# Side-chain swaps in a minibinder against aminoglycoside adenylyltransferase

The target was an aminoglycoside adenylyltransferase from Actinomycetes: MGADSRSRLQLDALARVAMLLEEAAVDYWLFGGWAVDFYAGYVSRAHDDVDLAVWLDDLPHVAALLEADGWRHAPEADEDGGTGYERDSVRLELTYLARDDDGVYTPLRSAKPYWSEDALADDTAELEGVRSRAVSLAALARTKSRARSDAADAADAAKDGADSEVLGRIRRRG

The starting design was a 66-residue minibinder: SSKRYPGLNKKEQFIAEIVDAFMDELRDSTIRFLRGDSGLSLEEFLDLAREILEDMIFFVSNVERQ

Backbone model:
């Protein structure tokens, strides 16, 4: 019930945003957990958000379209290389794309992770009656592998912070 | 840039690229574990390895259905 209804709201929102951007001739690519499910042909789990990649140069236009359609800009204090929008119970995460002499990358504060040459082709996929442009399946595999590596690095940093918190708890208890 | 493997068609090339991505991750994760750099127990490392291989199989299976 809850997972199915939330997933339906997310799919309906994706369909609406995809149509909005396509009618405006704005490039976008579904990626992340929903894109994986689109290629798989079934909803594999509950997703927290809908992930779209867009050109950073198009962001003012995307923002205007989303806000005119009732989306509220919902940035997070620690956001990097993207921003978020919310409408009703659905969160949309935008990830920025930029281009330089070496290729297409996401501009992070301290890094320029590059997308593979064929990541942003004209691939489309369909799930539950919703059609969307999506990053290539190979690019999704690389992104999933990278996200796991990034989570491991973040866990190492959190261990340093957790060690400090454990010491603080010992003092409070003692 | 992506590795290209001579003699493969487009679909086969996509499969090879997917396998490369996950095998690179598995190799790197294994080396980190053996060096003591990951902070994982043996059990935690084996769970990670299983997850990587299951993802690889999932993605390859989706290309085959296409």
């Amino acid at each position: 019930m809850g997972a199915d209804s939330r997933s339906r709201l997310q799919l309906d929102a994706l369909a609406r945003v995809a149509m909005l951007l396509e009618e405006a001739a704005v490039d976008y690519w579904l990626f992340g957990g929903w894109a994986v499910d689109f290629y798989a042909g079934y909803v594999s789990r509950a997703h927290d958000d809908v992930d779209l990649a867009v050109w950073l140069d198009d962001l003012p236009h995307v923002a205007a379209l989303l806000e005119a359609d009732g989306w509220r800009h919902a940035p997070e204090a620690d956001e990097d290389g993207g921003t978020g929008y919310e409408r009703d119970s659905v969160r949309l995460e935008l990830t920025y794309l930029a281009r330089d002499d070496d290729g297409v990358y996401t501009p992070l504060r301290s890094a320029k992770p590059y997308w593979s040459e064929d990541a942003l082709a004209d691939d489309t996929a369909e799930l539950e009656g919703v059609r969307s442009r999506a990053v290539s399946l190979a690019a999704l595999a690389r992104t999933k592998s990278r996200a796991r590596s990034d989570a491991a690095d973040a866990a190492d940093a959190a261990k340093d912070g957790a060690d400090s918190e454990v010491l603080g708890r010992i003092r409070r208890r003692g | 840039s992506s590795k290209r493997y001579p003699g493969l068609n487009k679909k086969e090339q996509f499969i090879a690229e997917i396998v490369d991505a996950f095998m690179d991750e598995l190799r790197d994760s294994t080396i980190r574990f053996l060096r003591g750099d990951s902070g994982l127990s043996l059990e935690e490392f084996l769970d990670l390895a299983r997850e990587i291989l299951e993802d690889m199989i999932f993605f390859v299976s989706n290309v085959e259905r296409q």

The site was mostly helical. It combined a largely nonpolar patch (target V36, Y39, A40, L137, A138, L140 and A141) with a polar stretch rich in positive charge (R142, K144, S145, R148 and S149). Target D153, D156 and K159 and the loop residues Y42 and S44 completed it.

However plausible they look, all the structures and binding effects here were computed rather than measured. Each candidate carried one swap in the binder and was compared with the template, meaning the best design up to that point.

Candidate 1. What N62I did was boost predicted binding. The starting design could not be placed reliably on the target, so the asparagine had no trustworthy contacts to compare. The isoleucine, in the binder's second helix, settled against target Y39, A40 and L137. A hydrocarbon side chain probably suited this patch better than an amide, which needs hydrogen-bond partners when buried. This candidate became the template.

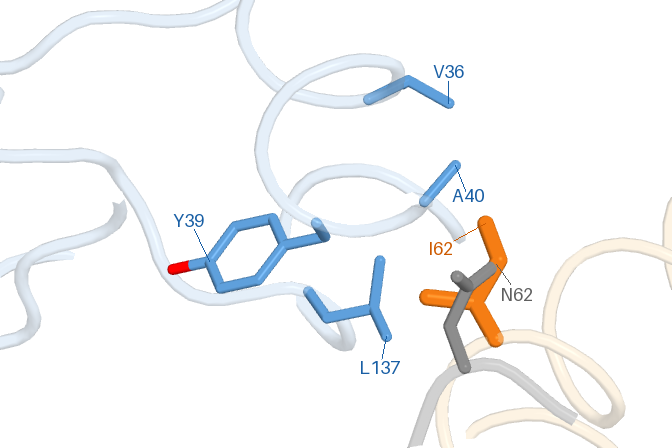
Binder swap N62I, with the old side chain in gray, the new one in orange, and target V36, Y39, A40 and L137 in blue. These views use one predicted model apiece and draw its polar contacts as dashes; the text goes by what most predictions agree on, which may be fewer bonds.

Candidate 2. Introducing S38H left predicted binding about the same. The serine, in a binder loop, had only grazed target D156 and K159, whereas the larger histidine rested against target A152 and D156. Binder F59 also picked up contact with target K144. The extra packing brought no clear benefit, and the template kept its serine.

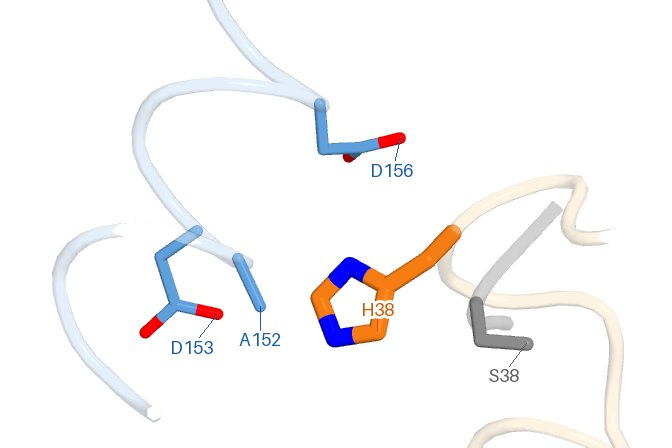
Binder swap S38H beside target A152, D153 and D156.

Candidate 3. For S1D, the computed verdict was neutral. Neither serine nor aspartate at the binder's N-terminus made lasting contact with the target, so the new negative charge presumably had no partner there. The swap was not kept.

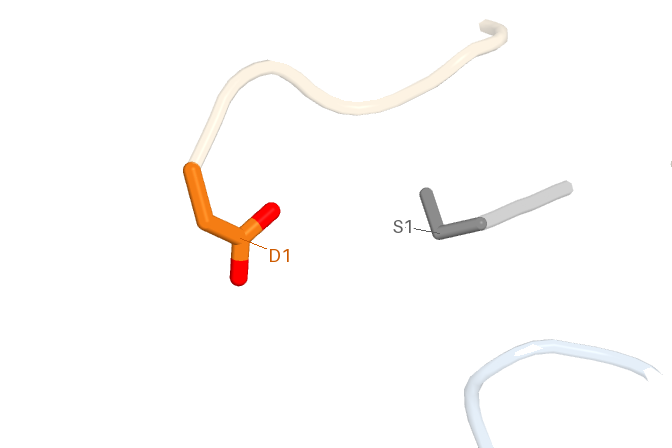
Binder swap S1D, with the old binder overlaid on the new pose and no target residue near enough to draw.

Candidate 4. A21I was strongly favorable for predicted binding. The alanine, in the binder's first helix, had just brushed target R142 and S145, while isoleucine packed against target A141 and R142. Arginine has a hydrocarbon stem beneath its charged tip, so it can offer a surface to a nonpolar neighbor. The larger side chain probably filled space that alanine had left open. A21I joined N62I in the template.

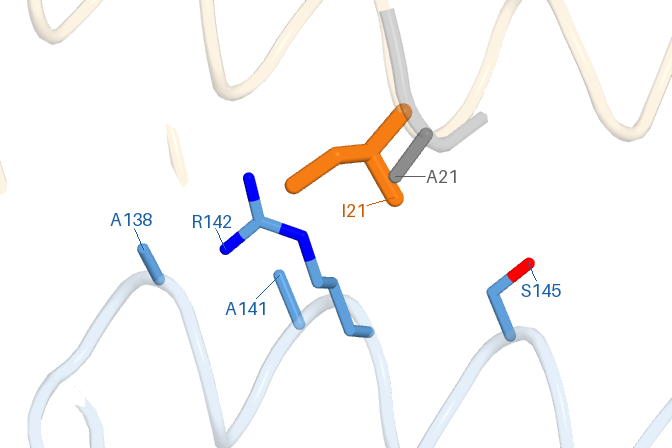
Binder swap A21I with target A138, A141, R142 and S145.

Candidate 5. What D55T did was reduce predicted binding. The aspartate, in the second helix, had lain against target K144 and formed salt bridges with K144 and R148. Neutral threonine only skimmed those residues. Packing against target R148 also passed from binder E51 to binder E25. Loss of the charge pairing was the likeliest cause of the decline, and the template kept D55.

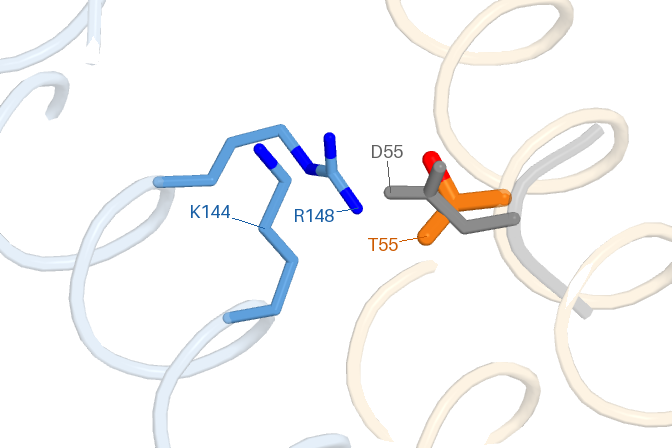
Binder swap D55T with target K144 and R148.

Candidate 6. Introducing E17Y left modelled binding essentially intact. The glutamate, in the first helix, had formed a salt bridge with target R142. Tyrosine instead hydrogen-bonded to that arginine and leaned on both it and target A138. One kind of interaction seemed to compensate for the other, and the template did not change.

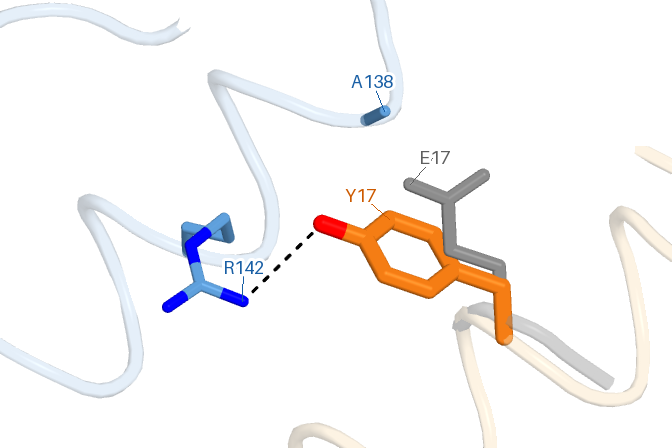
Binder swap E17Y with target A138 and R142.

Candidate 7. The predicted verdict on F58V was neutral. The phenylalanine, in the second helix, had packed against target V36 and A40, while the smaller valine scarcely reached V36. That this packing could be given up at no clear cost suggested that the ring was not a main anchor. With nothing gained, the template retained F58.

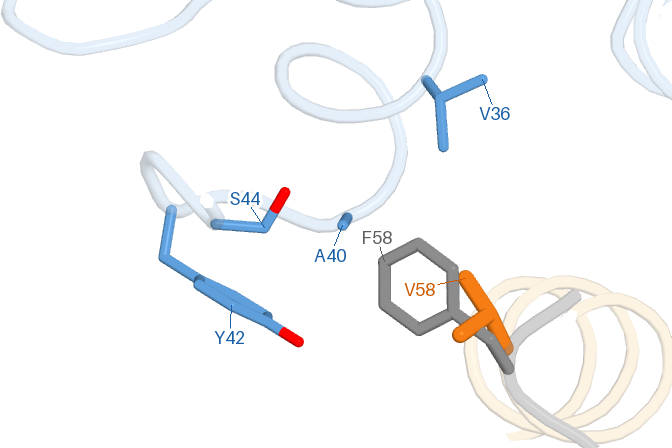
Binder swap F58V with target V36, A40, Y42 and S44.

Candidate 8. D55Q was strongly unfavorable for predicted binding. Glutamine still lay against target K144 and made a hydrogen bond to target R148, but the aspartate's salt bridges were gone. Binder L48 also lost its packing on target R148, and binder R65 its hydrogen bond to the backbone of target A40, although binder I18 gained contact with target A138. Together with D55T, this pointed to a need for negative charge, and the surrounding losses may explain why glutamine cost more. The swap was dropped.

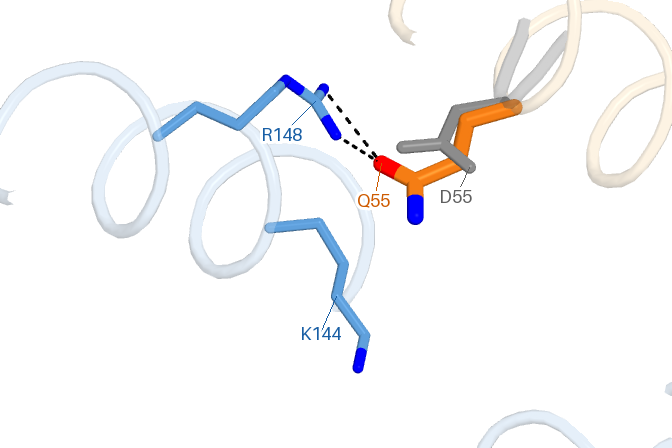
Binder swap D55Q with target K144 and R148.

Candidate 9. What F14L did was improve predicted binding. The phenylalanine, in the first helix, had rested on target L137 and A138, and leucine touched them only lightly. The contacts did not explain the gain. Leucine may have suited the helix better or eased crowding, but both ideas were conjecture. F14L was carried forward with N62I and A21I.

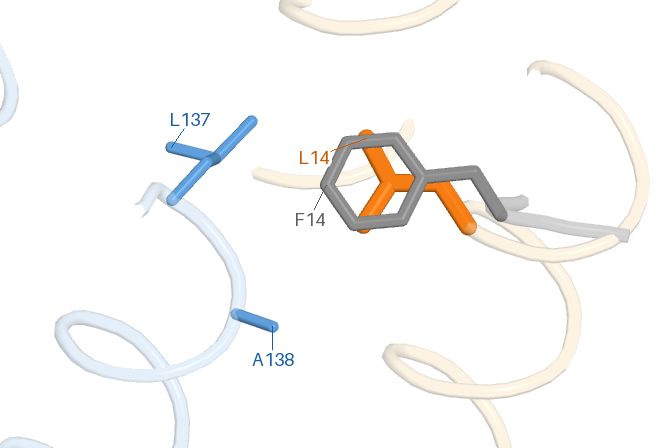
Binder swap F14L with target L137 and A138.

Candidate 10. Introducing E54D made little difference to computed binding. Although this position was next to binder D55, neither acid held a steady contact with the target. Successive residues in a helix point about 100 degrees apart, so neighbors can play very different roles. The template stayed as it was.

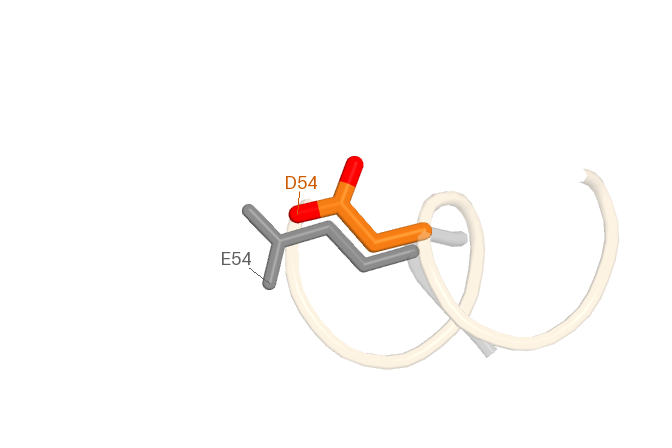
Binder swap E54D, with no target residue near enough to draw.

Candidate 11. For E25Q, the predicted verdict was unfavorable. The glutamate, in the first helix, had packed against and hydrogen-bonded to target S145 while forming a salt bridge with target R148. Glutamine touched both and hydrogen-bonded to R148 and the S145 backbone, but offered no charge. Binder F22 lost contact with target S145, and binder E51 lost its packing and salt bridge with target R148, while binder L14 gained packing on target A138. Neutral hydrogen bonds apparently could not sustain the original arrangement, and E25 stayed.

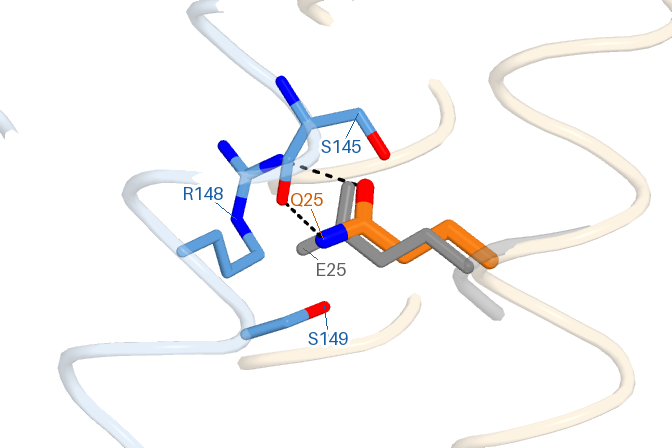
Binder swap E25Q with target S145, R148 and S149.

Candidate 12. E51M had no clear effect on predicted binding. The glutamate, in the second helix, had packed against target R148 and formed a salt bridge with it. Methionine lay against target R171 instead, and binder L14 gained packing on target A138. The lost bridge may have been expendable, or the new contacts may have offset it. The swap was not adopted.

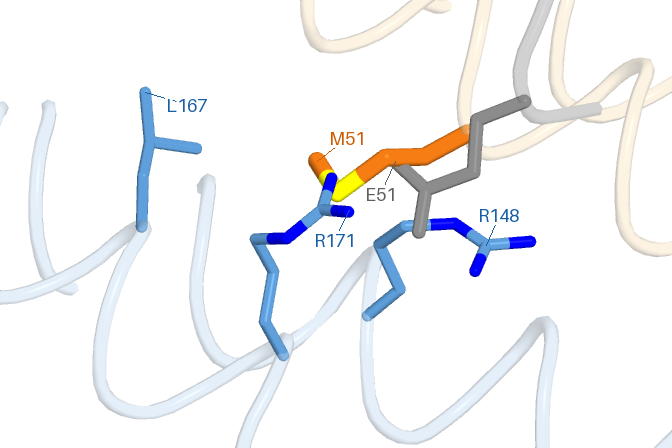
Binder swap E51M with target R148, L167 and R171.

Candidate 13. D37E basically left predicted binding as it was. The aspartate, in a binder loop, had made glancing contact with target D156, and glutamate made none that persisted. Lengthening an acid at the fringe of the interface seemed to matter little, so the template was unchanged.

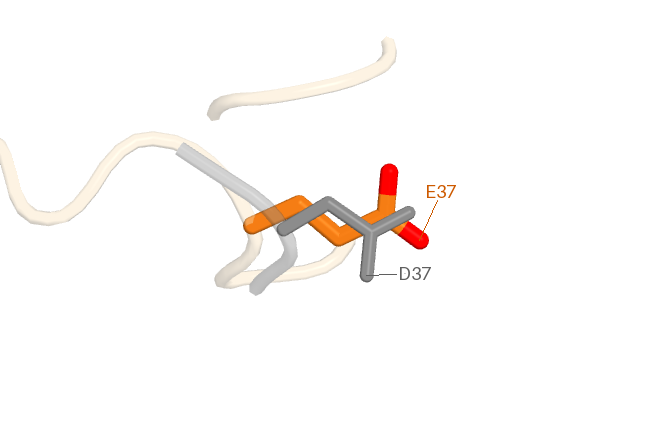
Binder swap D37E, with no target residue close enough to show.

Candidate 14. Introducing E25D lowered predicted binding. Aspartate kept the glutamate's hydrogen bond and packing with target S145, as well as its salt bridge with target R148. The losses lay elsewhere: binder F22 and E51 stopped packing against target S145 and R148, respectively, and binder D55 lost its salt bridge with target K144. Reaching the same partners with a shorter side chain may have pulled the interface out of position. Read alongside E25Q, this suggested that length and charge both mattered. The template kept glutamate.

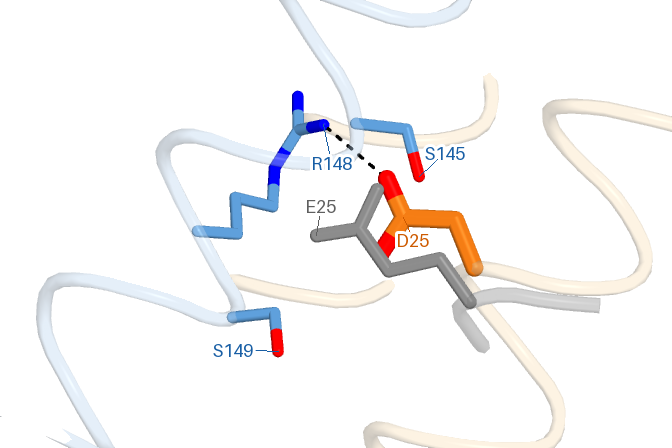
Binder swap E25D with target S145, R148 and S149.

Candidate 15. The computed verdict on Q66L was neutral. At the binder's C-terminus, glutamine had grazed target Y39, and leucine made fuller contact with it. Binder R65 also came to rest against target A40 and G41. Chain ends are often mobile, which may be why the added packing earned so little. The swap was left out.

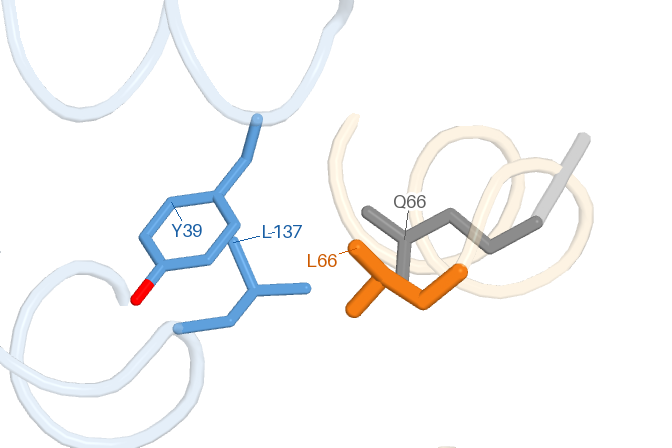
Binder swap Q66L with target Y39 and L137.

Candidate 16. F59I was unfavorable for modelled binding. The phenylalanine, in the second helix, had spanned target V36, L137, L140 and A141. Isoleucine reached only L137 and A141, and binder D55 lost its salt bridge with target K144. Being nonpolar was apparently not enough, and the ring's breadth was probably needed to cover this patch. F59 remained in the template.

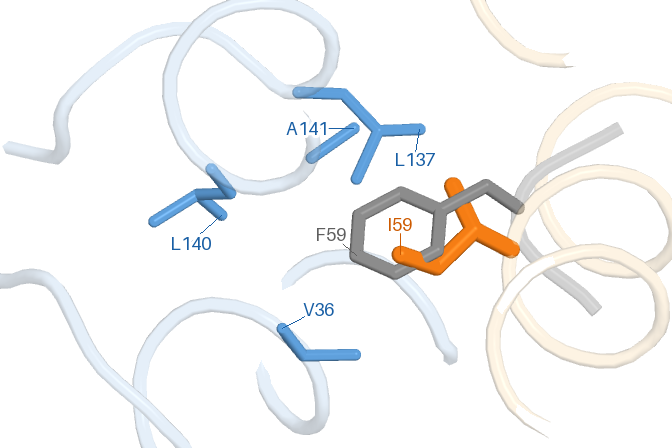
Binder swap F59I with target V36, L137, L140 and A141.

Candidate 17. What F58P did was weaken predicted binding. In this template the phenylalanine rested on target V36, whereas proline made no lasting target contact. Binder D55 lost its salt bridge with target K144, though binder F59 gained packing on that lysine. Since valine had been tolerated here, losing the ring was unlikely to be the whole cause. Proline lacks the backbone NH used in helical hydrogen bonds and probably distorted the second helix. The swap was not kept.

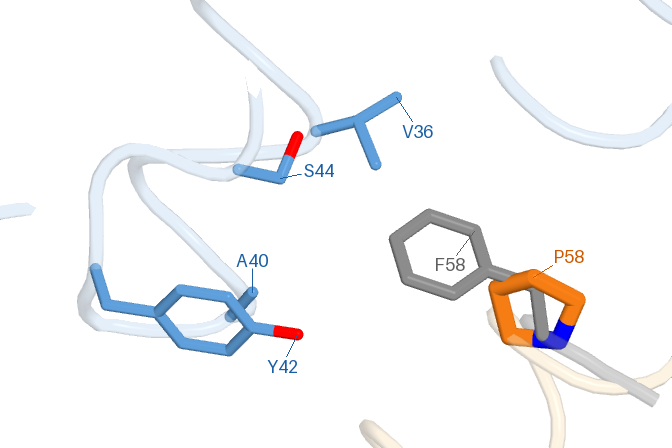
Binder swap F58P with target V36, A40, Y42 and S44.

The best design of the series was candidate 9, which combined F14L, A21I and N62I. It had a confidently modelled interface and was predicted to bind far better than the start.

Its sequence was: SSKRYPGLNKKEQLIAEIVDIFMDELRDSTIRFLRGDSGLSLEEFLDLAREILEDMIFFVSIVERQ

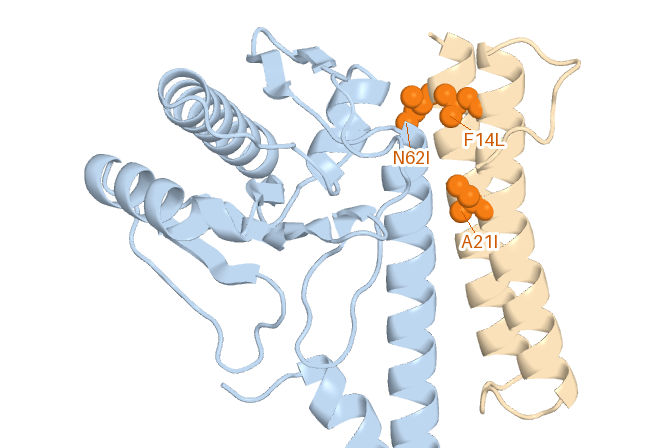
The final complex, with the target in pale blue, the binder in pale orange, and the side chains changed by F14L, A21I and N62I as orange spheres.

Against this target, the predictions favored nonpolar side chains of the right size. Binder I62 sat on target Y39, A40 and L137, the broad ring of binder F59 covered target V36, L137, L140 and A141, and binder I21 reached target A141 and R142. More bulk was not always preferred, since leucine outranked phenylalanine at binder position 14 and valine sufficed at 58. Binder I18, F22, L48 and I52 added packing, and binder R32 paired with target D153, but no swap tested them.

On the polar stretch, the predictions favored well-placed acids: aspartate at binder position 55 for target K144 and R148, and glutamate at binder position 25 for target S145 and R148. The salt bridges of binder E17 and E51 could each be traded for other contacts, and swaps in the loop and at the chain ends changed little. The things to avoid in the binder, by these predictions, were removing the charge at 25 or 55, shortening the acid at 25, shrinking the side chain at 21 or 59, leaving a polar asparagine at 62, and putting proline into the helix at 58.